Editing a minibinder against YfcL

The target was the YfcL protein from Marinobacterium.

Target sequence: MSEALISATENCLLAREQSALDKPDELFYCSYLISHLNLVAAEMPESGEAFLHNLQESLDNAFSVDQLSDQDKSGIKSLWNEVCGEIGSPLAS

Starting binder sequence: NPREKFDEVVKLKKDYVETGGKLPSYDEMVSKIDDIVEEMKPKKGDDVSEAMVEVFIRVFRLLQ

A model of the two together, with the target as the first chain:
Amino acid sequence: MSEALISATENCLLAREQSALDKPDELFYCSYLISHLNLVAAEMPESGEAFLHNLQESLDNAFSVDQLSDQDKSGIKSLWNEVCGEIGSPLAS
Amino acid sequence: NPREKFDEVVKLKKDYVETGGKLPSYDEMVSKIDDIVEEMKPKKGDDVSEAMVEVFIRVFRLLQ
Repeated sequence: MSEALISATENCLLAREQSALDKPDELFYCSYLISHLNLVAAEMPESGEAFLHNLQESLDNAFSVDQLSDQDKSGIKSLWNEVCGEIGSPLAS
Repeated sequence: NPREKFDEVVKLKKDYVETGGKLPSYDEMVSKIDDIVEEMKPKKGDDVSEAMVEVFIRVFRLLQ
């Protein structure tokens, strides 16, 4: 179950990233989310729920470290919301 | 500032493509991106997340 959700999420993000090569803001947001997805997937979450929770926690921790602007944080969150809607999974706010 | 470093990487690649590899050359571009990634790696002054380091590696690969 979690592996299928992780793959669907990754594929959605990879497609958006390829479409954003001339859009530096969106490219950054996609790459940021994909990097976090890979870190969380390496933890081998036991369920799709655990995957989404761990991904959100990973983002929250990184937001305090990476000194991102409010605009970049908002862009990342907005992209994540769009991706969740696209793959039909619960939003992991 | 990691977003400023990201923008620098994008600009290096854009300039490489636009100048046909004259400024920067391919080797200069790769070397400067490697330097930027090394500056971000293991807390050489500013803390960054592990995921942020991966962002720079991914962006260079995508912009080839």

Every structure and binding outcome described here came from computation rather than experiment.

Step 1. V10K, in the binder's first helix, ranked lower than the starting design, which remained the parent. Val10 had only grazed target Pro24, and with lysine the binder could not be placed reliably. A charge may be poorly suited to a spot beside that nonpolar ring.

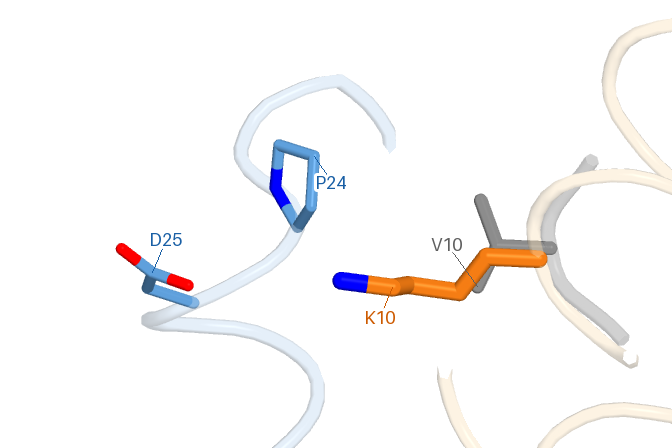
V10K near target Pro24 and Asp25, with the old side chain gray, the new one orange and target residues blue. Each close-up shows one of several predicted models, with close polar atoms joined by dashes; the text goes by what most predictions agree on, which may be fewer bonds.

Step 2. E54R, V59L and L63I, all in the third helix, strengthened predicted binding and were carried forward. Binder Glu54 had brushed target Ser35, whereas Arg54 lay against target Leu39, plausibly using the hydrocarbon part of its long side chain. The faint contact at position 59 moved from target Ser31 to Leu27, and position 63 lost its light touch on target Leu21. Binder Val10 also settled onto target Pro24, while binder Ala51 stopped packing against target Ser35. No single edit could be credited.

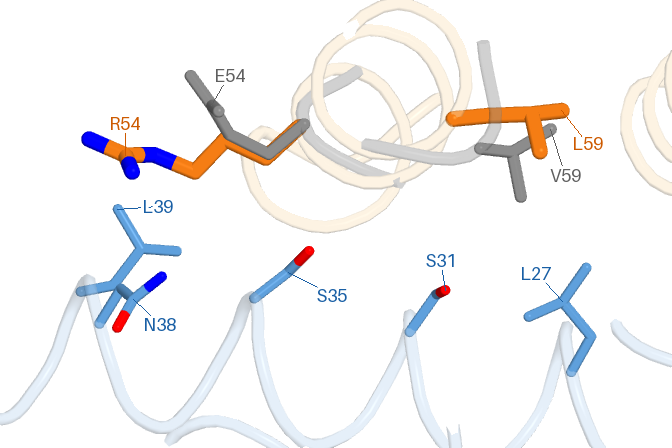
E54R and V59L with target Leu27, Ser31, Ser35 and Leu39.

Step 3. F6Y in the first helix, together with R54A, ranked lower than the new parent. Binder Phe6 had rested on target Leu27 and Phe28; tyrosine kept Phe28 and hydrogen-bonded to its backbone, but left Leu27. Alanine gave up the contact with target Leu39, and binder Arg3 packed less closely against target Asp25. The added hydrogen bond apparently did not repay the lost packing.

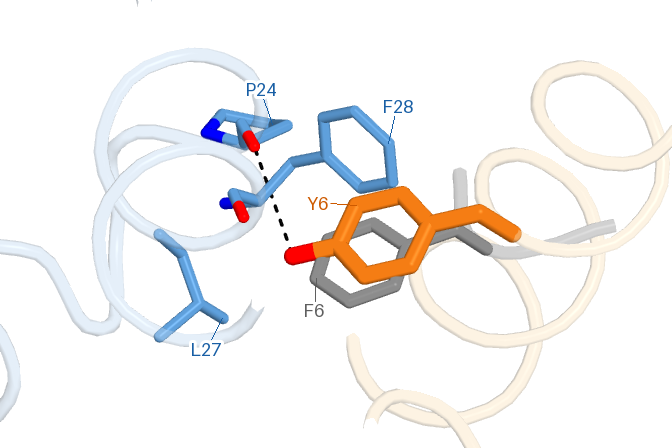
F6Y with target Pro24, Leu27 and Phe28.

Step 4. With F6W, V10A and the loop edit D47A, predicted binding was much weaker. Tryptophan covered target Pro24 as well as Leu27 and Phe28, while binder Ala10 no longer reached Pro24. Position 47 kept only a glancing contact with target Val65. The larger ring thus took over a neighbor's contact, but the contacts did not explain so large a drop.

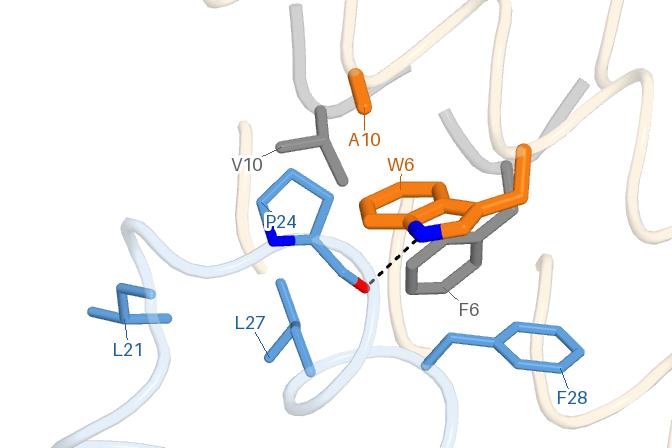
F6W and V10A with target Leu21, Pro24, Leu27 and Phe28.

Step 5. The pair F6T and R54M ranked far lower. Binder Thr6 held target Phe28 but not Leu27, which binder Leu59 now met instead. Since methionine preserved the packing on target Leu39 and added Ser35, losing the aromatic ring seemed the likelier cause, although the edits were not separated.

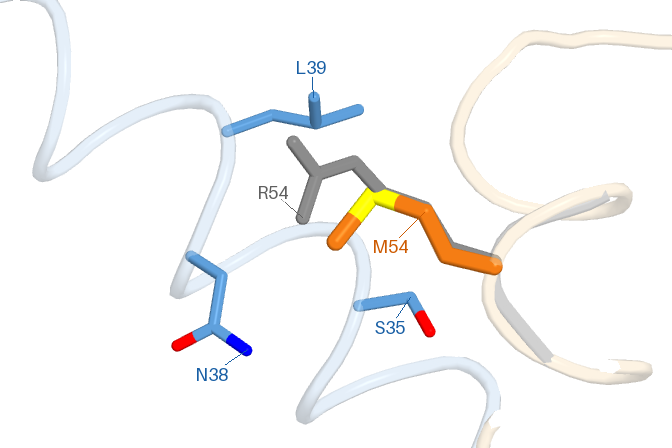
R54M with target Ser35, Asn38 and Leu39.

Step 6. E50M and M52R, early in the third helix, greatly weakened predicted binding. In the parent, Glu50 lay against target Leu39, and Met52 against target Phe28, Tyr32 and Asp66. The variant had no dependable binding geometry. One possible reason was the cost of burying a charge where methionine had fitted against two aromatic rings.

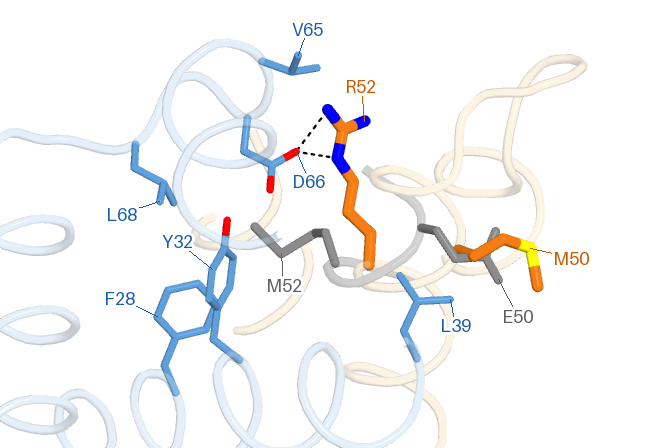
M52R and E50M with target Phe28, Tyr32, Leu39 and Asp66.

Step 7. R3P, near the start of the first helix, ranked far lower. Binder Arg3 had formed salt bridges with target Asp25 and Asp72 while lying against Phe28, and the proline variant's position on the target was uncertain. Proline has neither the charge nor the reach for those contacts, and it may also have disturbed the helix.

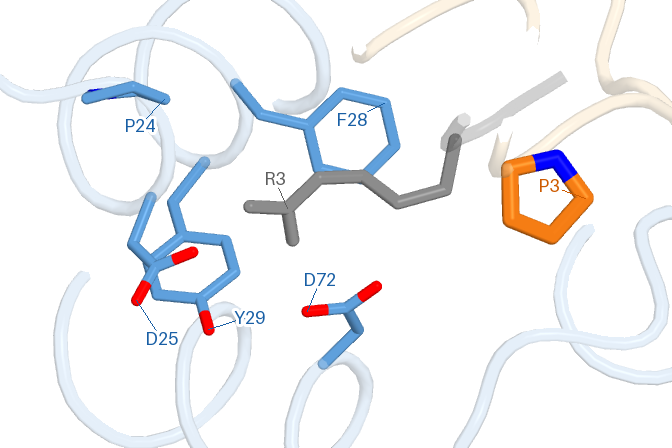
R3P laid onto the parent's pose, with target Asp25, Phe28 and Asp72.

Step 8. R3L with D47L left predicted binding much weaker. Binder Leu3 still touched target Asp25, Phe28 and Asp72 but could form no salt bridges. Binder Leu47 had no lasting contact, and binder Ala51 regained its packing on target Ser35. Taken with step 7, this suggested that the acidic patch needed a positive charge as well as cover, though the loop edit may have contributed.

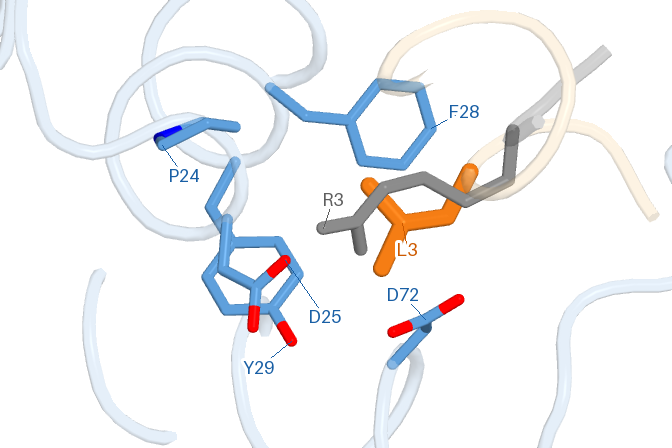
R3L with target Asp25, Phe28 and Asp72.

Step 9. E50Y and L62R, at opposite ends of the third helix, ranked lower. Like the leucine before it, binder Arg62 lay against target Glu17, and it added a salt bridge there and a hydrogen bond to target Gln18. However, binder Tyr50 only skimmed target Leu39, and binder Val10 and Val55 came away from target Pro24 and Phe28, respectively. The nonpolar losses may have outweighed the polar gains.

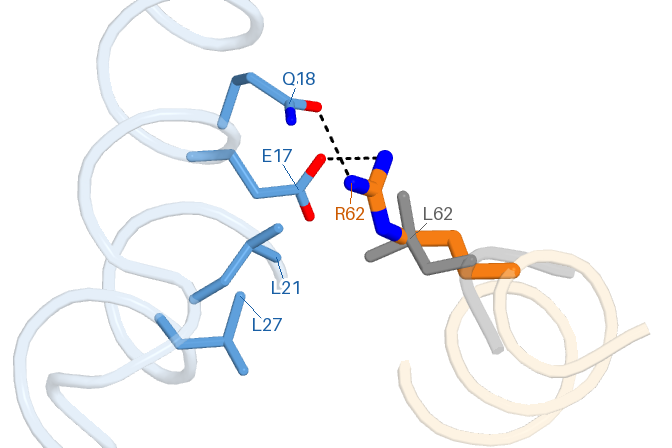
L62R with target Glu17, Gln18, Leu21 and Leu27.

Step 10. K43L in the second helix and D47G in the following loop ranked higher, and this variant became the parent. Position 43 made no persistent target contact before or after. Binder Asp47 had grazed target Val65, Asp66 and Gln67, and glycine still grazed the first two. Removing a negative charge near target Asp66, or freeing the loop backbone, might have helped, but neither edit was tested alone.

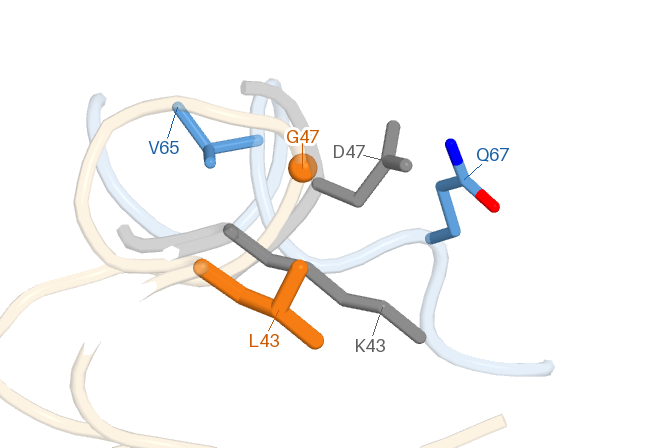
D47G and K43L with target Val65 and Gln67.

Step 11. V10I left predicted binding essentially unchanged and was not kept. Isoleucine sat on target Pro24 just as valine had, so the extra carbon seemed to be tolerated without adding anything.

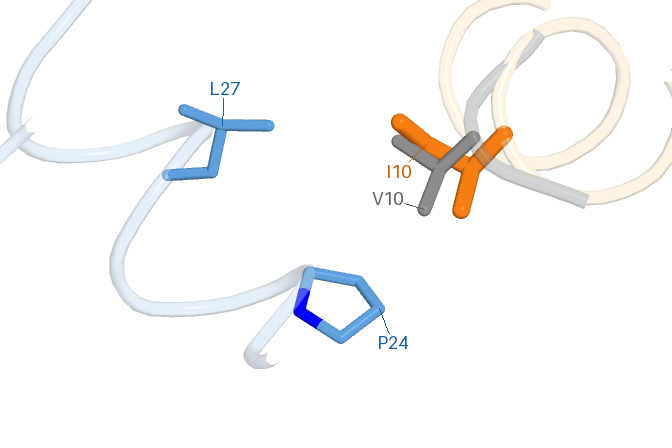
V10I with target Pro24 and Leu27.

Step 12. The loop edit G47I ranked lower. Isoleucine made the same faint contacts with target Val65 and Asp66, but nearby binder Ser49 lost the packing on Val65 that it had in the parent. A branched residue probably restricted a loop shape that glycine allowed.

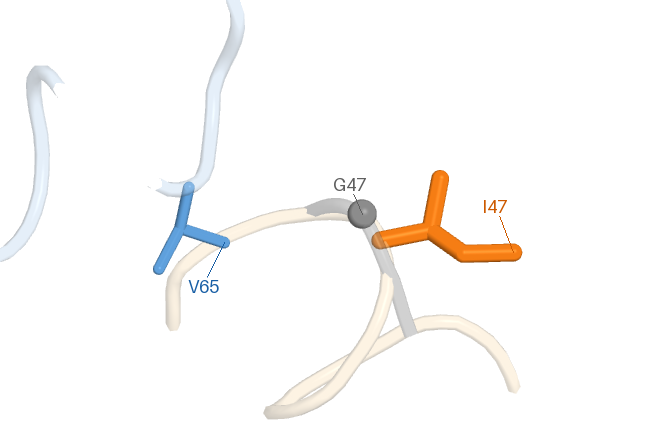
G47I with target Val65.

Step 13. S49W in the same loop, combined with R54M, gave much weaker predicted binding. Binder Ser49 had nestled against target Ala62 and Val65 and hydrogen-bonded to Asp66 through both backbone and side chain, while binder Arg54 had covered target Leu39. No trustworthy arrangement emerged for the variant. Methionine had reached Leu39 in step 5, so suspicion fell mainly on the bulky tryptophan.

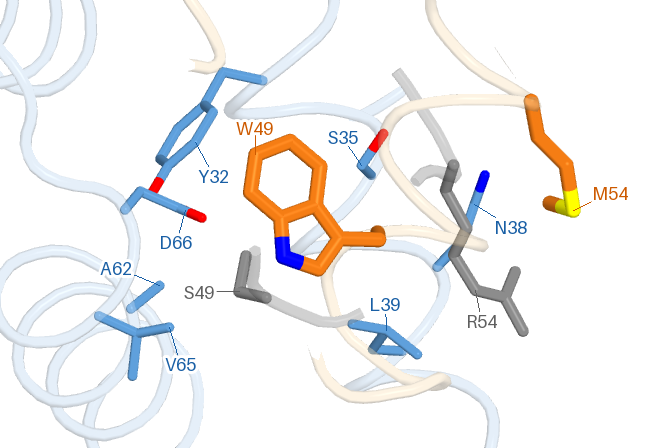
S49W and R54M laid onto the parent's pose, with target Leu39, Ala62, Val65 and Asp66.

Step 14. R3M and the third-helix edit R58M ranked lower. Binder Met3 lay against target Asp25, Phe28 and Tyr29, and binder Met58 against target Ile34 and Ser35, but the arginines' salt bridges to target Asp25, Asp72 and Glu17 were gone. Binder Asp7 also came close to the like-charged target Asp25, and binder Leu62 left target Glu17. Neutral chains again appeared to be poor substitutes opposite acidic residues.

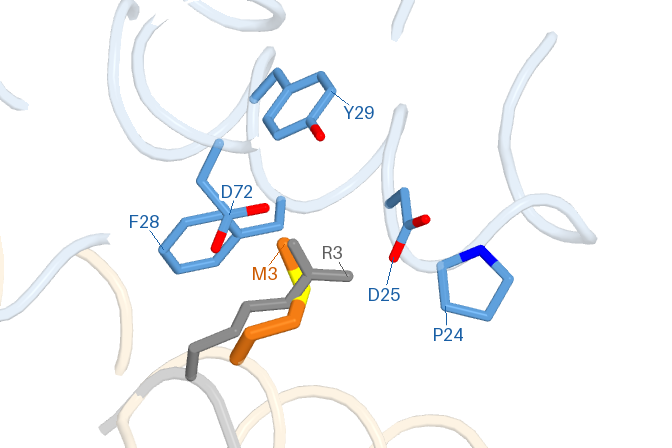
R3M with target Asp25, Phe28, Tyr29 and Asp72.

Step 15. After A51Y and R58K, both in the third helix, predicted binding was far weaker. Lysine preserved arginine's salt bridge to target Glu17 and its contact with Ile34. Tyrosine kept alanine's backbone hydrogen bond to target Ser35 and contact with His36, spread over Ser35, Leu39 and Ala62, and hydrogen-bonded to target Ser58. Yet binder Ser49 lost target Ala62, and binder Val55 lost its backbone hydrogen bond to target Ser35. The large ring may have wedged the helix out of its close fit.

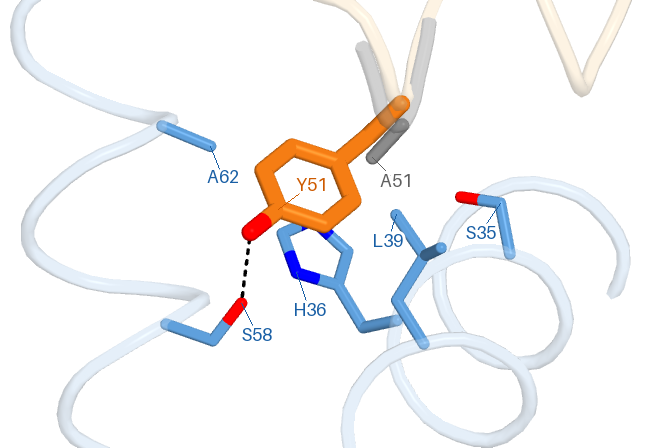
A51Y with target Ser35, His36, Leu39, Ser58 and Ala62.

Step 16. V48L in the loop, with E50L and L59Y in the third helix, ranked far lower. Both leucines kept their predecessors' contacts, and binder Tyr59 pressed on target Leu27, which Leu59 had only brushed. Elsewhere, binder Arg3 stopped packing against target Asp72, and binder Ala51 lost its backbone hydrogen bond to target Ser35. Added bulk perhaps shifted the binder at the expense of more valuable contacts.

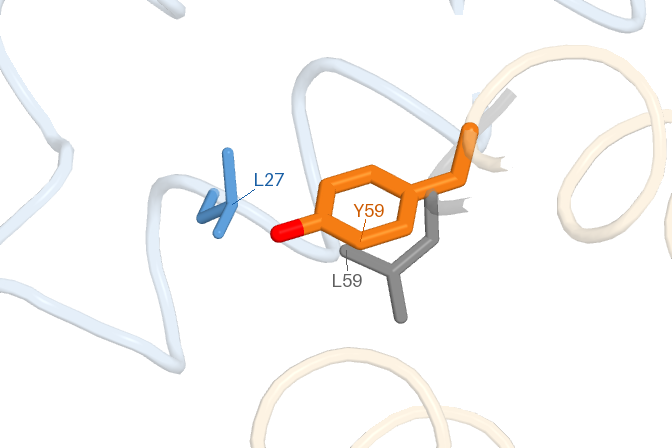
L59Y with target Leu27.

Step 17. K44M, in the loop just after the second helix, made predicted binding stronger and was kept in the parent. Neither lysine nor methionine engaged the target steadily, although distant binder Leu62 gained a contact with target Leu27. The benefit was presumably indirect, and the contacts did not show how it arose.

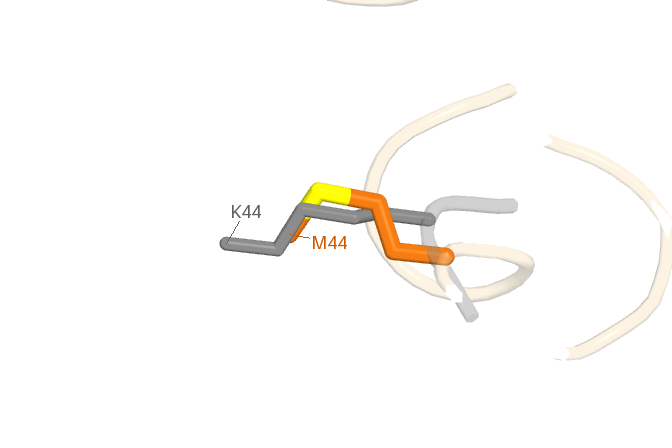
K44M, with no target residue close enough to be drawn.

Step 18. F6Y, S49N and R54T together ranked far lower. This time tyrosine retained both target Leu27 and Phe28. Binder Asn49 kept target Ala62 and the backbone hydrogen bond to Asp66, but lost Val65 and the side-chain hydrogen bond. Binder Thr54 met target Ser35 instead of Leu39. These losses seemed to count for more than the new packing of binder Ala51, Arg58 and Leu62 on target Ser35, Ser31 and Leu21, respectively.

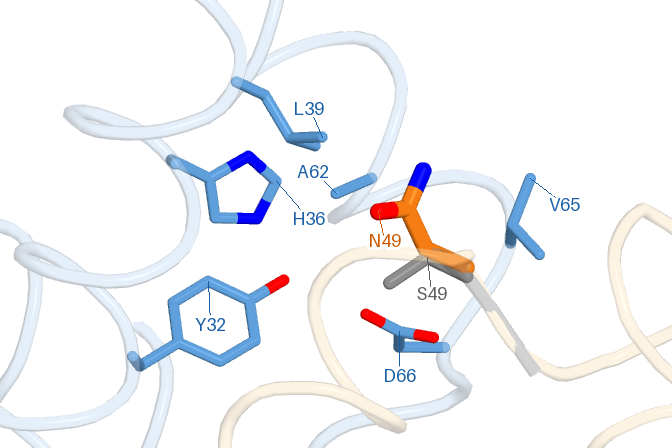
S49N with target Ala62, Val65 and Asp66.

Step 19. R3A, E50D and L62F sharply weakened predicted binding. The parent's residues had engaged the target's Asp25 and Asp72 patch, Leu39 and Leu27, respectively, but the variant could not be positioned with any certainty. The drop was consistent with earlier replacements of binder Arg3, though the other edits may have shared the blame.

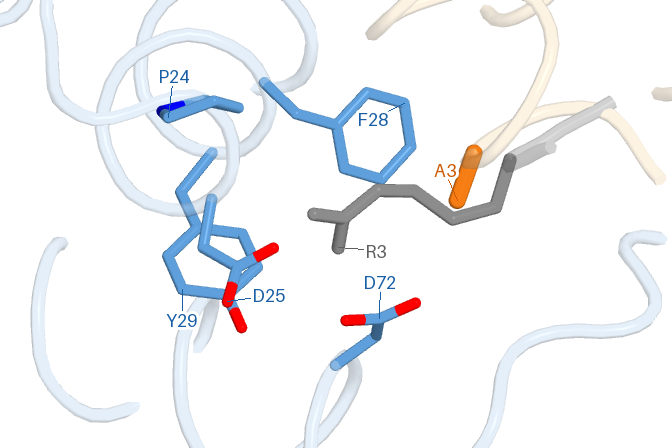
R3A with target Asp25, Phe28 and Asp72.

The best design overall came from step 17 and carried K43L, K44M, D47G, E54R, V59L and L63I. It ranked far higher than the starting design, and its interface was predicted with confidence.

Final binder sequence: NPREKFDEVVKLKKDYVETGGKLPSYDEMVSKIDDIVEEMKPLMGDGVSEAMVRVFIRLFRLIQ

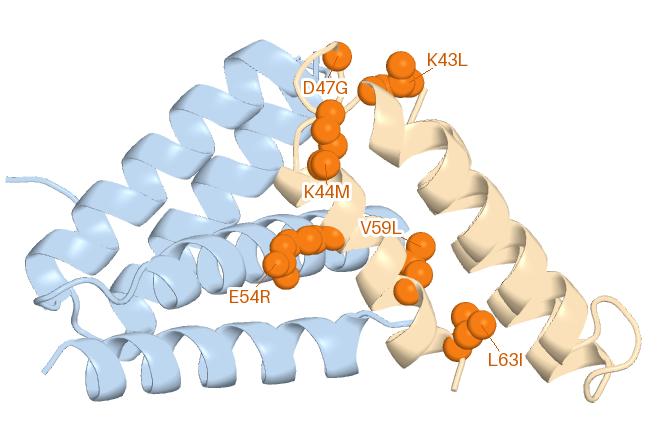
The final complex, with the target pale blue, the binder pale orange and side chains that differ from the start as orange spheres.

The predictions favored a binder with a nonpolar center flanked by positive charges. Binder Phe6, Met52 and Val55 gathered around target Phe28 and between them covered Leu27 and Tyr32, while valine or isoleucine at binder position 10 suited target Pro24. Binder Arg3 paired with target Asp25 and Asp72, and binder Arg58 with target Glu17. The long chains of binder Glu50 and Arg54 reached target Leu39. Small residues were preferred where the chains approached closely, with binder Ser49 hydrogen-bonded to target Asp66 and the backbone at binder Ala51 and Val55 bonded to target Ser35. At or beyond the edge of the interface, the favored binder had Gly47, with Leu43 and Met44 in place of lysines.

The predictions disfavored replacing binder Arg3, placing lysine at position 10 and placing isoleucine at 47. On the less direct evidence of combined edits, they also argued against replacing Phe6, putting a charge at 52 and adding bulk at 49, 51 or 59. New contacts generally did not improve predicted binding when the existing salt bridges, hydrogen bonds or central packing were lost along the way.